# Mutating a minibinder against bacterial 4a-hydroxytetrahydrobiopterin dehydratase

The target is a bacterial 4a-hydroxytetrahydrobiopterin dehydratase, or possibly one domain of it: MWTEKDNRLQKTFKFKDFTQAFAFMTEVAFLAEKMNHHPDWRNVYNTVEISLSTHDAGNKVTEKDRQLAEAIDRLLSEKK

The starting binder has 77 residues: HLTPKERAEIYANLGVEIAKRLLGEEVELSTDLREVPDPYADTPRPLSPNEKAFELTIYRVENGKRRKLVKFEFVLR

Modelled complex:
Amino acid sequence: MWTEKDNRLQKTFKFKDFTQAFAFMTEVAFLAEKMNHHPDWRNVYNTVEISLSTHDAGNKVTEKDRQLAEAIDRLLSEKK
Amino acid sequence: HLTPKERAEIYANLGVEIAKRLLGEEVELSTDLREVPDPYADTPRPLSPNEKAFELTIYRVENGKRRKLVKFEFVLR
Repeated sequence: MWTEKDNRLQKTFKFKDFTQAFAFMTEVAFLAEKMNHHPDWRNVYNTVEISLSTHDAGNKVTEKDRQLAEAIDRLLSEKK
Repeated sequence: HLTPKERAEIYANLGVEIAKRLLGEEVELSTDLREVPDPYADTPRPLSPNEKAFELTIYRVENGKRRKLVKFEFVLR
């Protein structure tokens, strides 16, 4: 579940191994380019912490952030 | 035994495979992979000494010219 705090949407994703985490990061990077909206993230091994906000709107959460968050969640829901 | 750089190159190849799945198998792609300084150095949780950060850039190649598709950083031990 995405948590809205400090004017950011944040979620931590954990994977079985780094290969799966890396694949996820690659897919998110392409999604961000398609939507012209880029997350901040931190990767440590099989963990990816994603933080979303809109720079142009004064570093706060906008519908662009919510749309990207939903798209990111869909990446995982389509995997088995 | 592979070095961190050699392992990062394996992941760069995985990135290309994923890009082809997203864009089409016929697409021509190129990559740049470089080791970068700790991207979290100015944060409360900088990298440990045994962690190395890399930056992968994936380009689409069209008519001998490269157009950036994505660029992102990842961390290996």

The site combines a largely hydrophobic helical surface, including target F18, F22, T26 and F30, with a strand running from target W41 to V44. The binder meets these mainly with its first helix, its third strand and a loop. All structures and binding verdicts here come from computation, not from experiment. Each trial mutates the best design so far, called the reference, and is compared with it.

1. G15F/V70M changes a first-helix glycine that grazes target F22 and T26, and a third-strand valine resting on target A29 and F30. The pair is inferior by the score. F15 contacts target F22, T26 and F30, and M70 adds target E33, but binder E73 loses its backbone hydrogen bond to target W41. The added bulk may displace the strand.

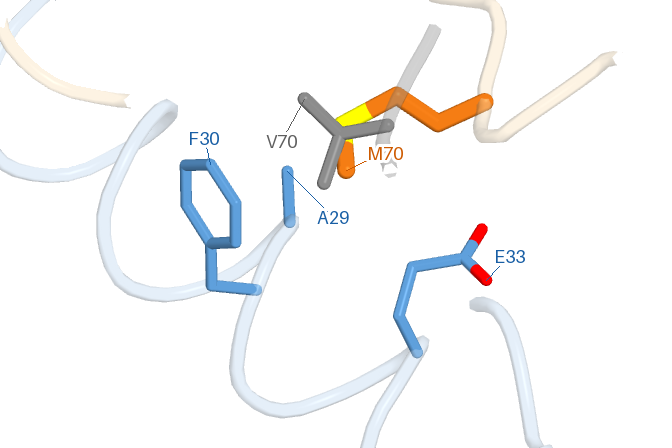
V70M beside target A29, F30 and E33, with the old side chain gray, the new one orange and target residues blue. Dashes in these pictures mark polar contacts in a single prediction; the text counts only contacts that most of the models share.

2. Y11R/G15L alters the same glycine and a first-helix tyrosine that lies against target F18, T19 and F22, hydrogen-bonding to T19. Predicted binding is severely impaired. The variant cannot be placed reliably, so its contacts are unknown. Putting a charge among aromatic rings and crowding position 15 are both plausible causes.

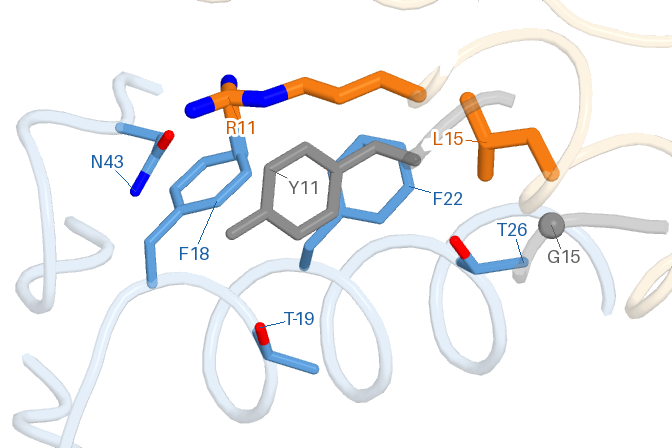
Y11R/G15L with target F18, T19, F22 and T26.

3. K52R/V75T replaces a second-strand lysine with no stable target contact and a third-strand valine whose backbone hydrogen-bonds to target N43. This variant is superior by the score and becomes the reference. T75 adds a hydrogen bond to the backbone of target N43, while R52 stays uninvolved. A hydroxyl may suit this polar strand edge, though neither mutation is tested alone.

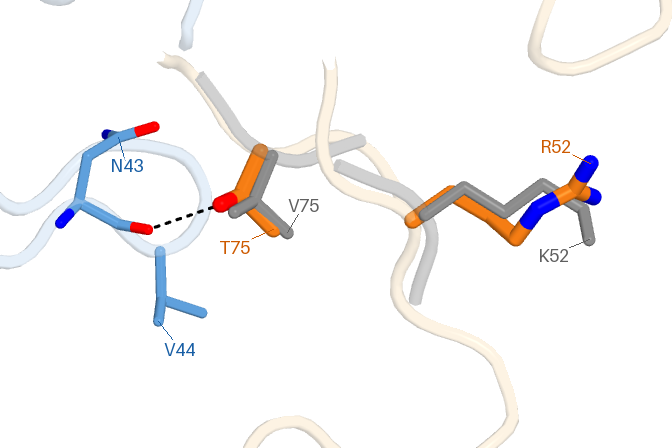
K52R/V75T, shown with target N43 and V44.

4. P4F changes a first-helix proline that makes no lasting contact with the target. It is predicted to improve binding and is carried forward. F4 makes no such contact either, but binder Y11 recovers its starting hydrogen bond to target T19, and binder T75 settles against target N43 and V44. The effect appears indirect, and its cause is unclear.

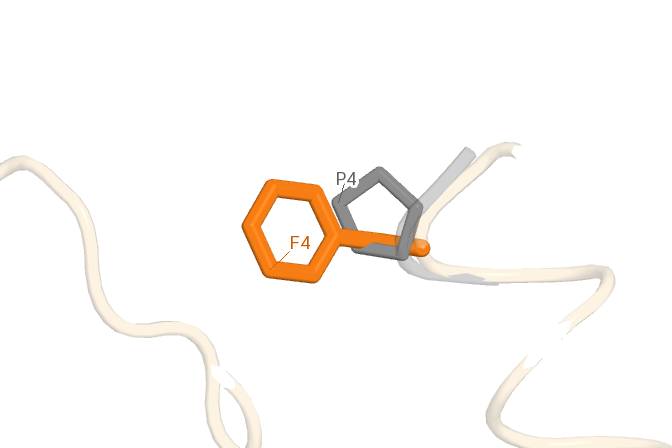
P4F, with no target residue near enough to draw.

5. F74L/L76R changes two third-strand residues that touch target F18, with F74 also meeting target F22. By the score, the result is far inferior. No dependable bound arrangement emerges. Removing a ring and introducing a charge probably makes a poor match for this aromatic patch.

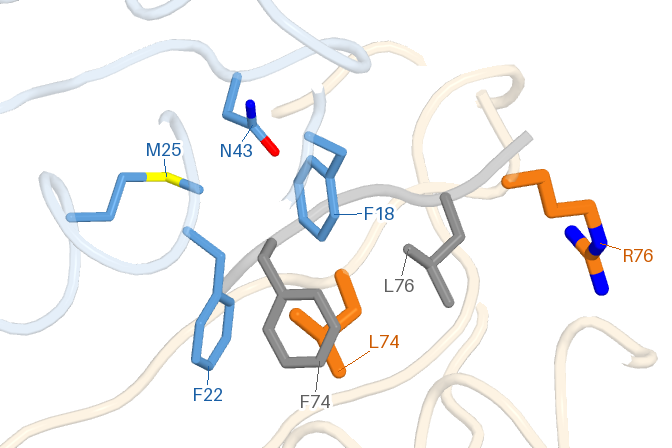
F74L/L76R laid onto the reference's pose, near target F18, F22, M25 and N43.

6. Y40L/F74M replaces that same phenylalanine and a loop tyrosine that leans on target R42 and hydrogen-bonds to the backbone of target N43. Together they are predicted to impair binding greatly. L40 loses the bond and only brushes target R42, while M74 still meets target F18 and F22. Binder E73 also loses its bond to target W41. Either missing ring could be responsible.

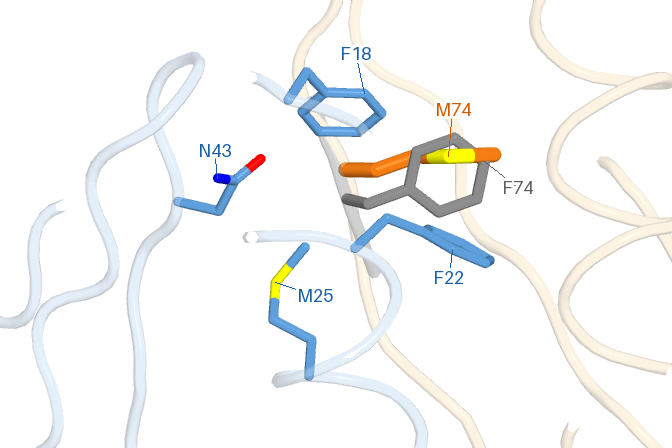
F74M among target F18, F22, M25 and N43.

7. E51R/R77A changes a loop glutamate that skims target V44 and the terminal arginine, which lies against target Y45. The variant is far inferior by the score. R51 engages target V44 more fully, but A77 loses target Y45, and packing between binder R45 and target R42 disappears. Alanine may be too short to cover the tyrosine ring, although the charge reversal could also matter.

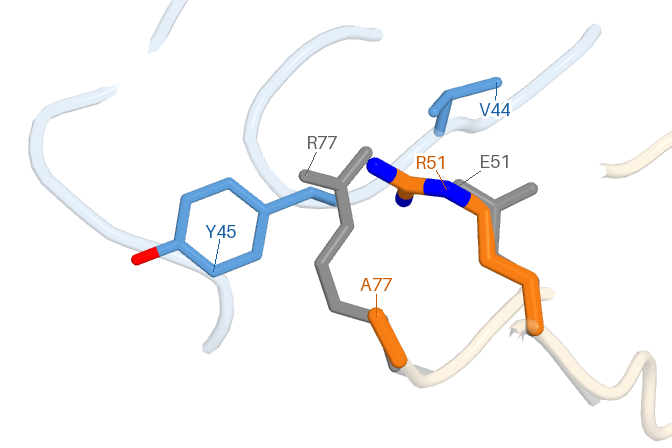
E51R/R77A beside target V44 and Y45.

8. L47F enlarges a loop leucine in marginal contact with target V44. The mutation is predicted to impair binding. F47 finds no consistent partner, and binder T75 loses its packing against target V44. The rigid ring may fit this loop less well than leucine does.

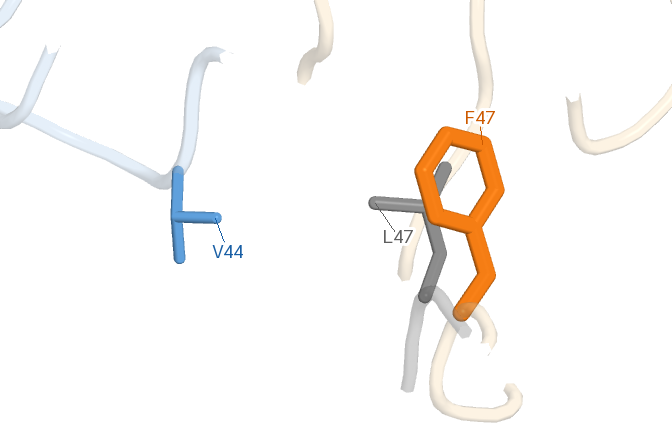
L47F near target V44.

9. E51L/F72L changes the glutamate near target V44 and a third-strand phenylalanine nestled among target F22, M25, T26, A29 and W41. This pair is inferior to the reference by the score. L51 remains peripheral, and L72 no longer reaches target T26 or A29. Leucine keeps the hydrophobic character but probably underfills the space.

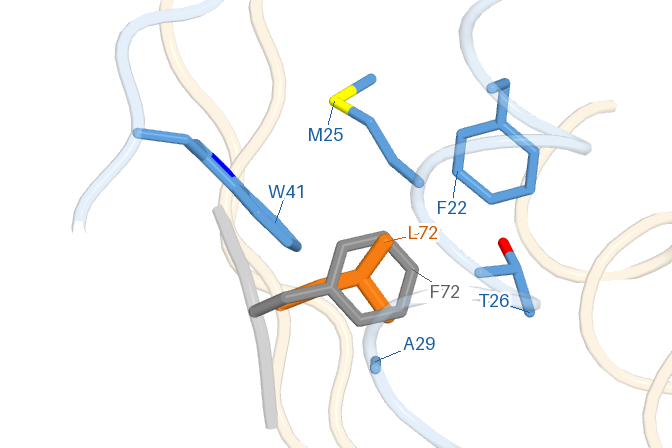
F72L among target F22, M25, T26, A29 and W41.

10. L47F/E51F puts rings at two loop positions that lightly touch target V44. A large impairment of binding is predicted. F51 sits against target V44 and F47 has no regular contact, while binder R45 loses its backbone hydrogen bond to target R42 and its salt bridge to target E49. The drop exceeds that for L47F alone, suggesting that E51F further disturbs the loop.

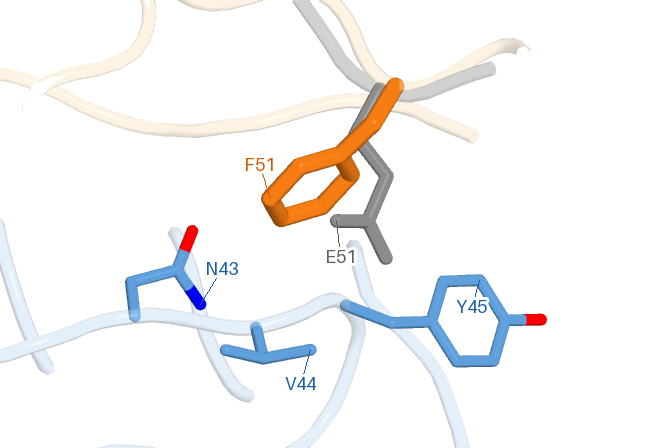
E51F beside target N43, V44 and Y45.

11. R45K/F72Y makes conservative changes to the loop arginine that engages target R42 and E49, and to the ring between the target's helix and W41. The score is essentially unchanged, so the reference stays. K45 keeps the backbone bond and salt bridge but loses its packing on target R42. Y72 gains a hydrogen bond to target T26 and gives up target M25. Preserving charge and ring may suffice, though opposing effects could also cancel.

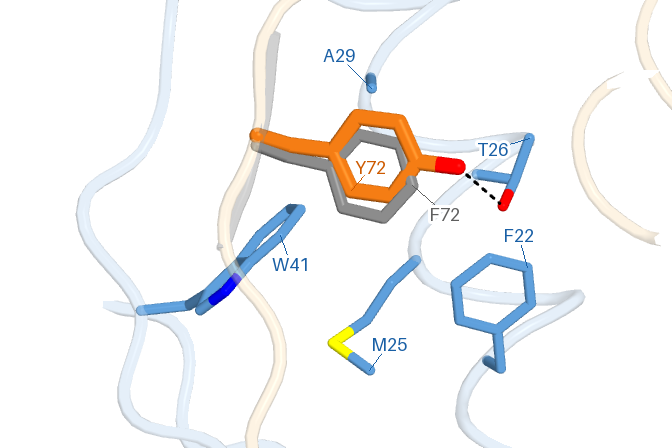
F72Y with target F22, M25, T26, A29 and W41.

12. L14Y/E73K changes a first-helix leucine touching target F22 and a third-strand glutamate whose backbone bonds to target W41. The combination is predicted to improve binding and becomes the reference. Y14 spans target T19, F22 and A23, while K73 keeps the backbone bond. Broader coverage by tyrosine is a likely explanation, but the charge change may contribute too.

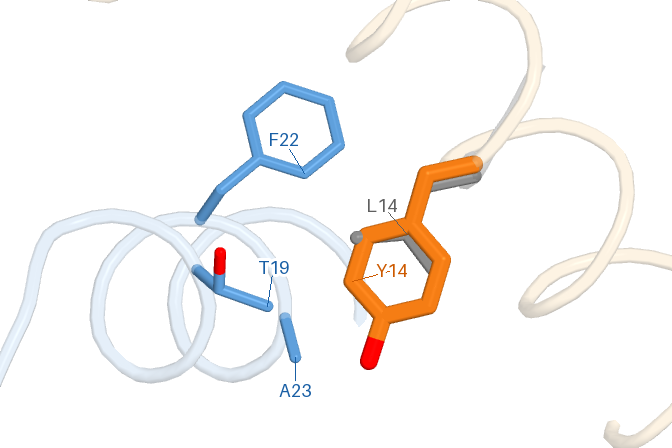
L14Y beside target T19, F22 and A23.

13. G15I/R45E changes the glycine facing target F22 and T26, and the arginine that pairs with target E49 while lying near the like-charged target R42. The score marks this variant as far inferior. I15 contacts target F22 and T26, and E45 forms a salt bridge with target R42 in place of the one to E49. Crowding at the helix or losing the original partner may outweigh an attractive new charge pair.

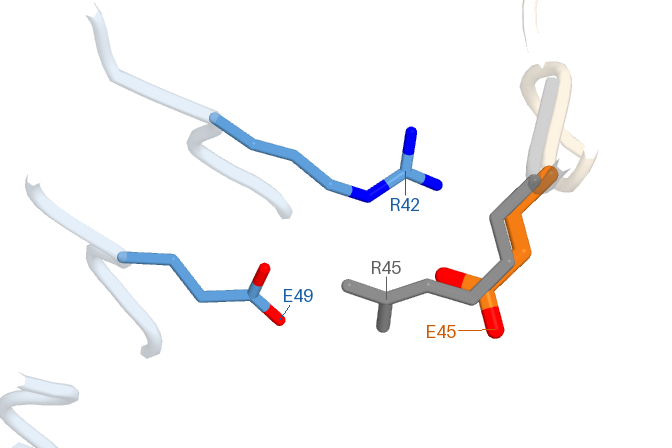
R45E with target R42 and E49.

14. E51Q removes the charge from the loop glutamate, which in the current reference rests on target V44. Predicted binding is about the same, and the mutation is not kept. Q51 only grazes that valine, suggesting that neither the negative charge nor close packing is essential here.

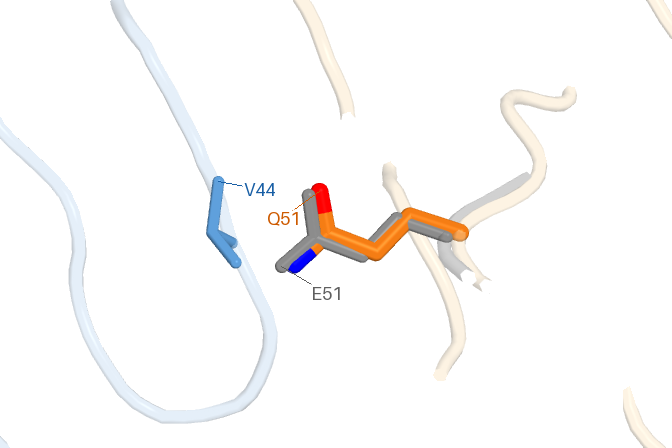
E51Q near target V44.

15. E51K/F72N changes that glutamate again, along with the phenylalanine contacting target F22, M25, T26, A29 and W41. The result is inferior by the score. K51 still meets target V44. N72 hydrogen-bonds to target T26 but packs only against target W41, so the new bond probably cannot repay the lost hydrophobic contact.

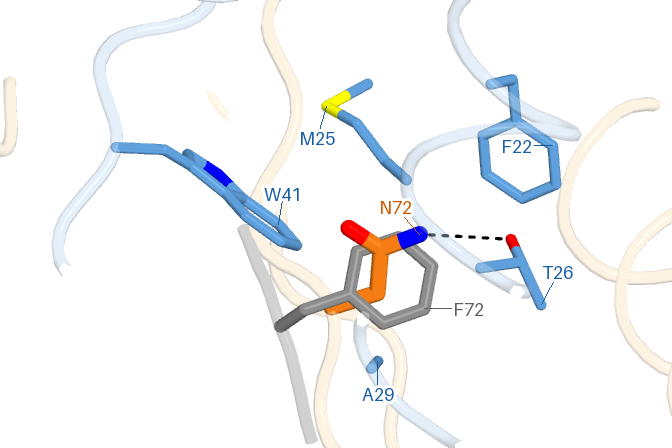
F72N among target F22, M25, T26, A29 and W41.

16. A19F enlarges a first-helix alanine that touches target F30. The change is predicted to impair binding. F19 still meets target F30, but binder L69 and V70 both lose contact with it. The larger side chain seems to displace useful neighbors.

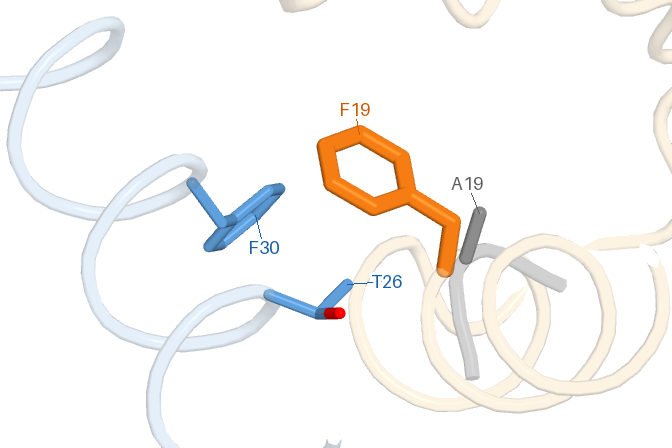
A19F beside target T26 and F30.

The best design overall carries P4F/L14Y/K52R/E73K/V75T. It is far superior to the start by the score, and its interface is predicted with confidence.

Its sequence is: HLTFKERAEIYANYGVEIAKRLLGEEVELSTDLREVPDPYADTPRPLSPNERAFELTIYRVENGKRRKLVKFKFTLR

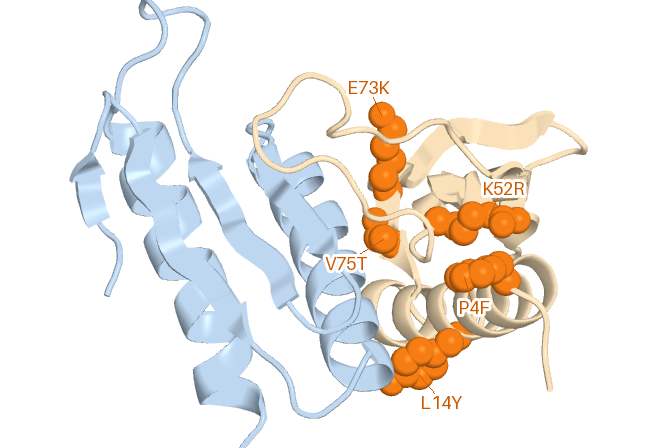
The final complex, with the target pale blue, the binder pale orange and side chains that differ from the start as orange spheres.

The predictions favor a binder that covers the target's helical surface with aromatic and aliphatic side chains. Binder Y11, Y14, F72 and F74 surround target F22, binder L76 covers target F18, and binder A19, L22, L23, L69 and V70 gather around target F30. Small residues appear best at binder positions 15 and 19, although position 15 is only ever changed alongside another.

Along the target's strand, the predictions favor backbone hydrogen bonds from binder positions 73 and 75, with threonine at 75 adding a further bond. Binder Y40, a positive residue at 45 facing target E49, and binder R77 against target Y45 complete this side. Binder F4 helps without direct contact, and position 51 accepts glutamate or glutamine. The changes to avoid, judging mostly from paired mutations, are removing the interface rings, placing charges against the aromatic patch, reversing the charge at binder position 45, and adding bulk at binder positions 15, 19 or 47.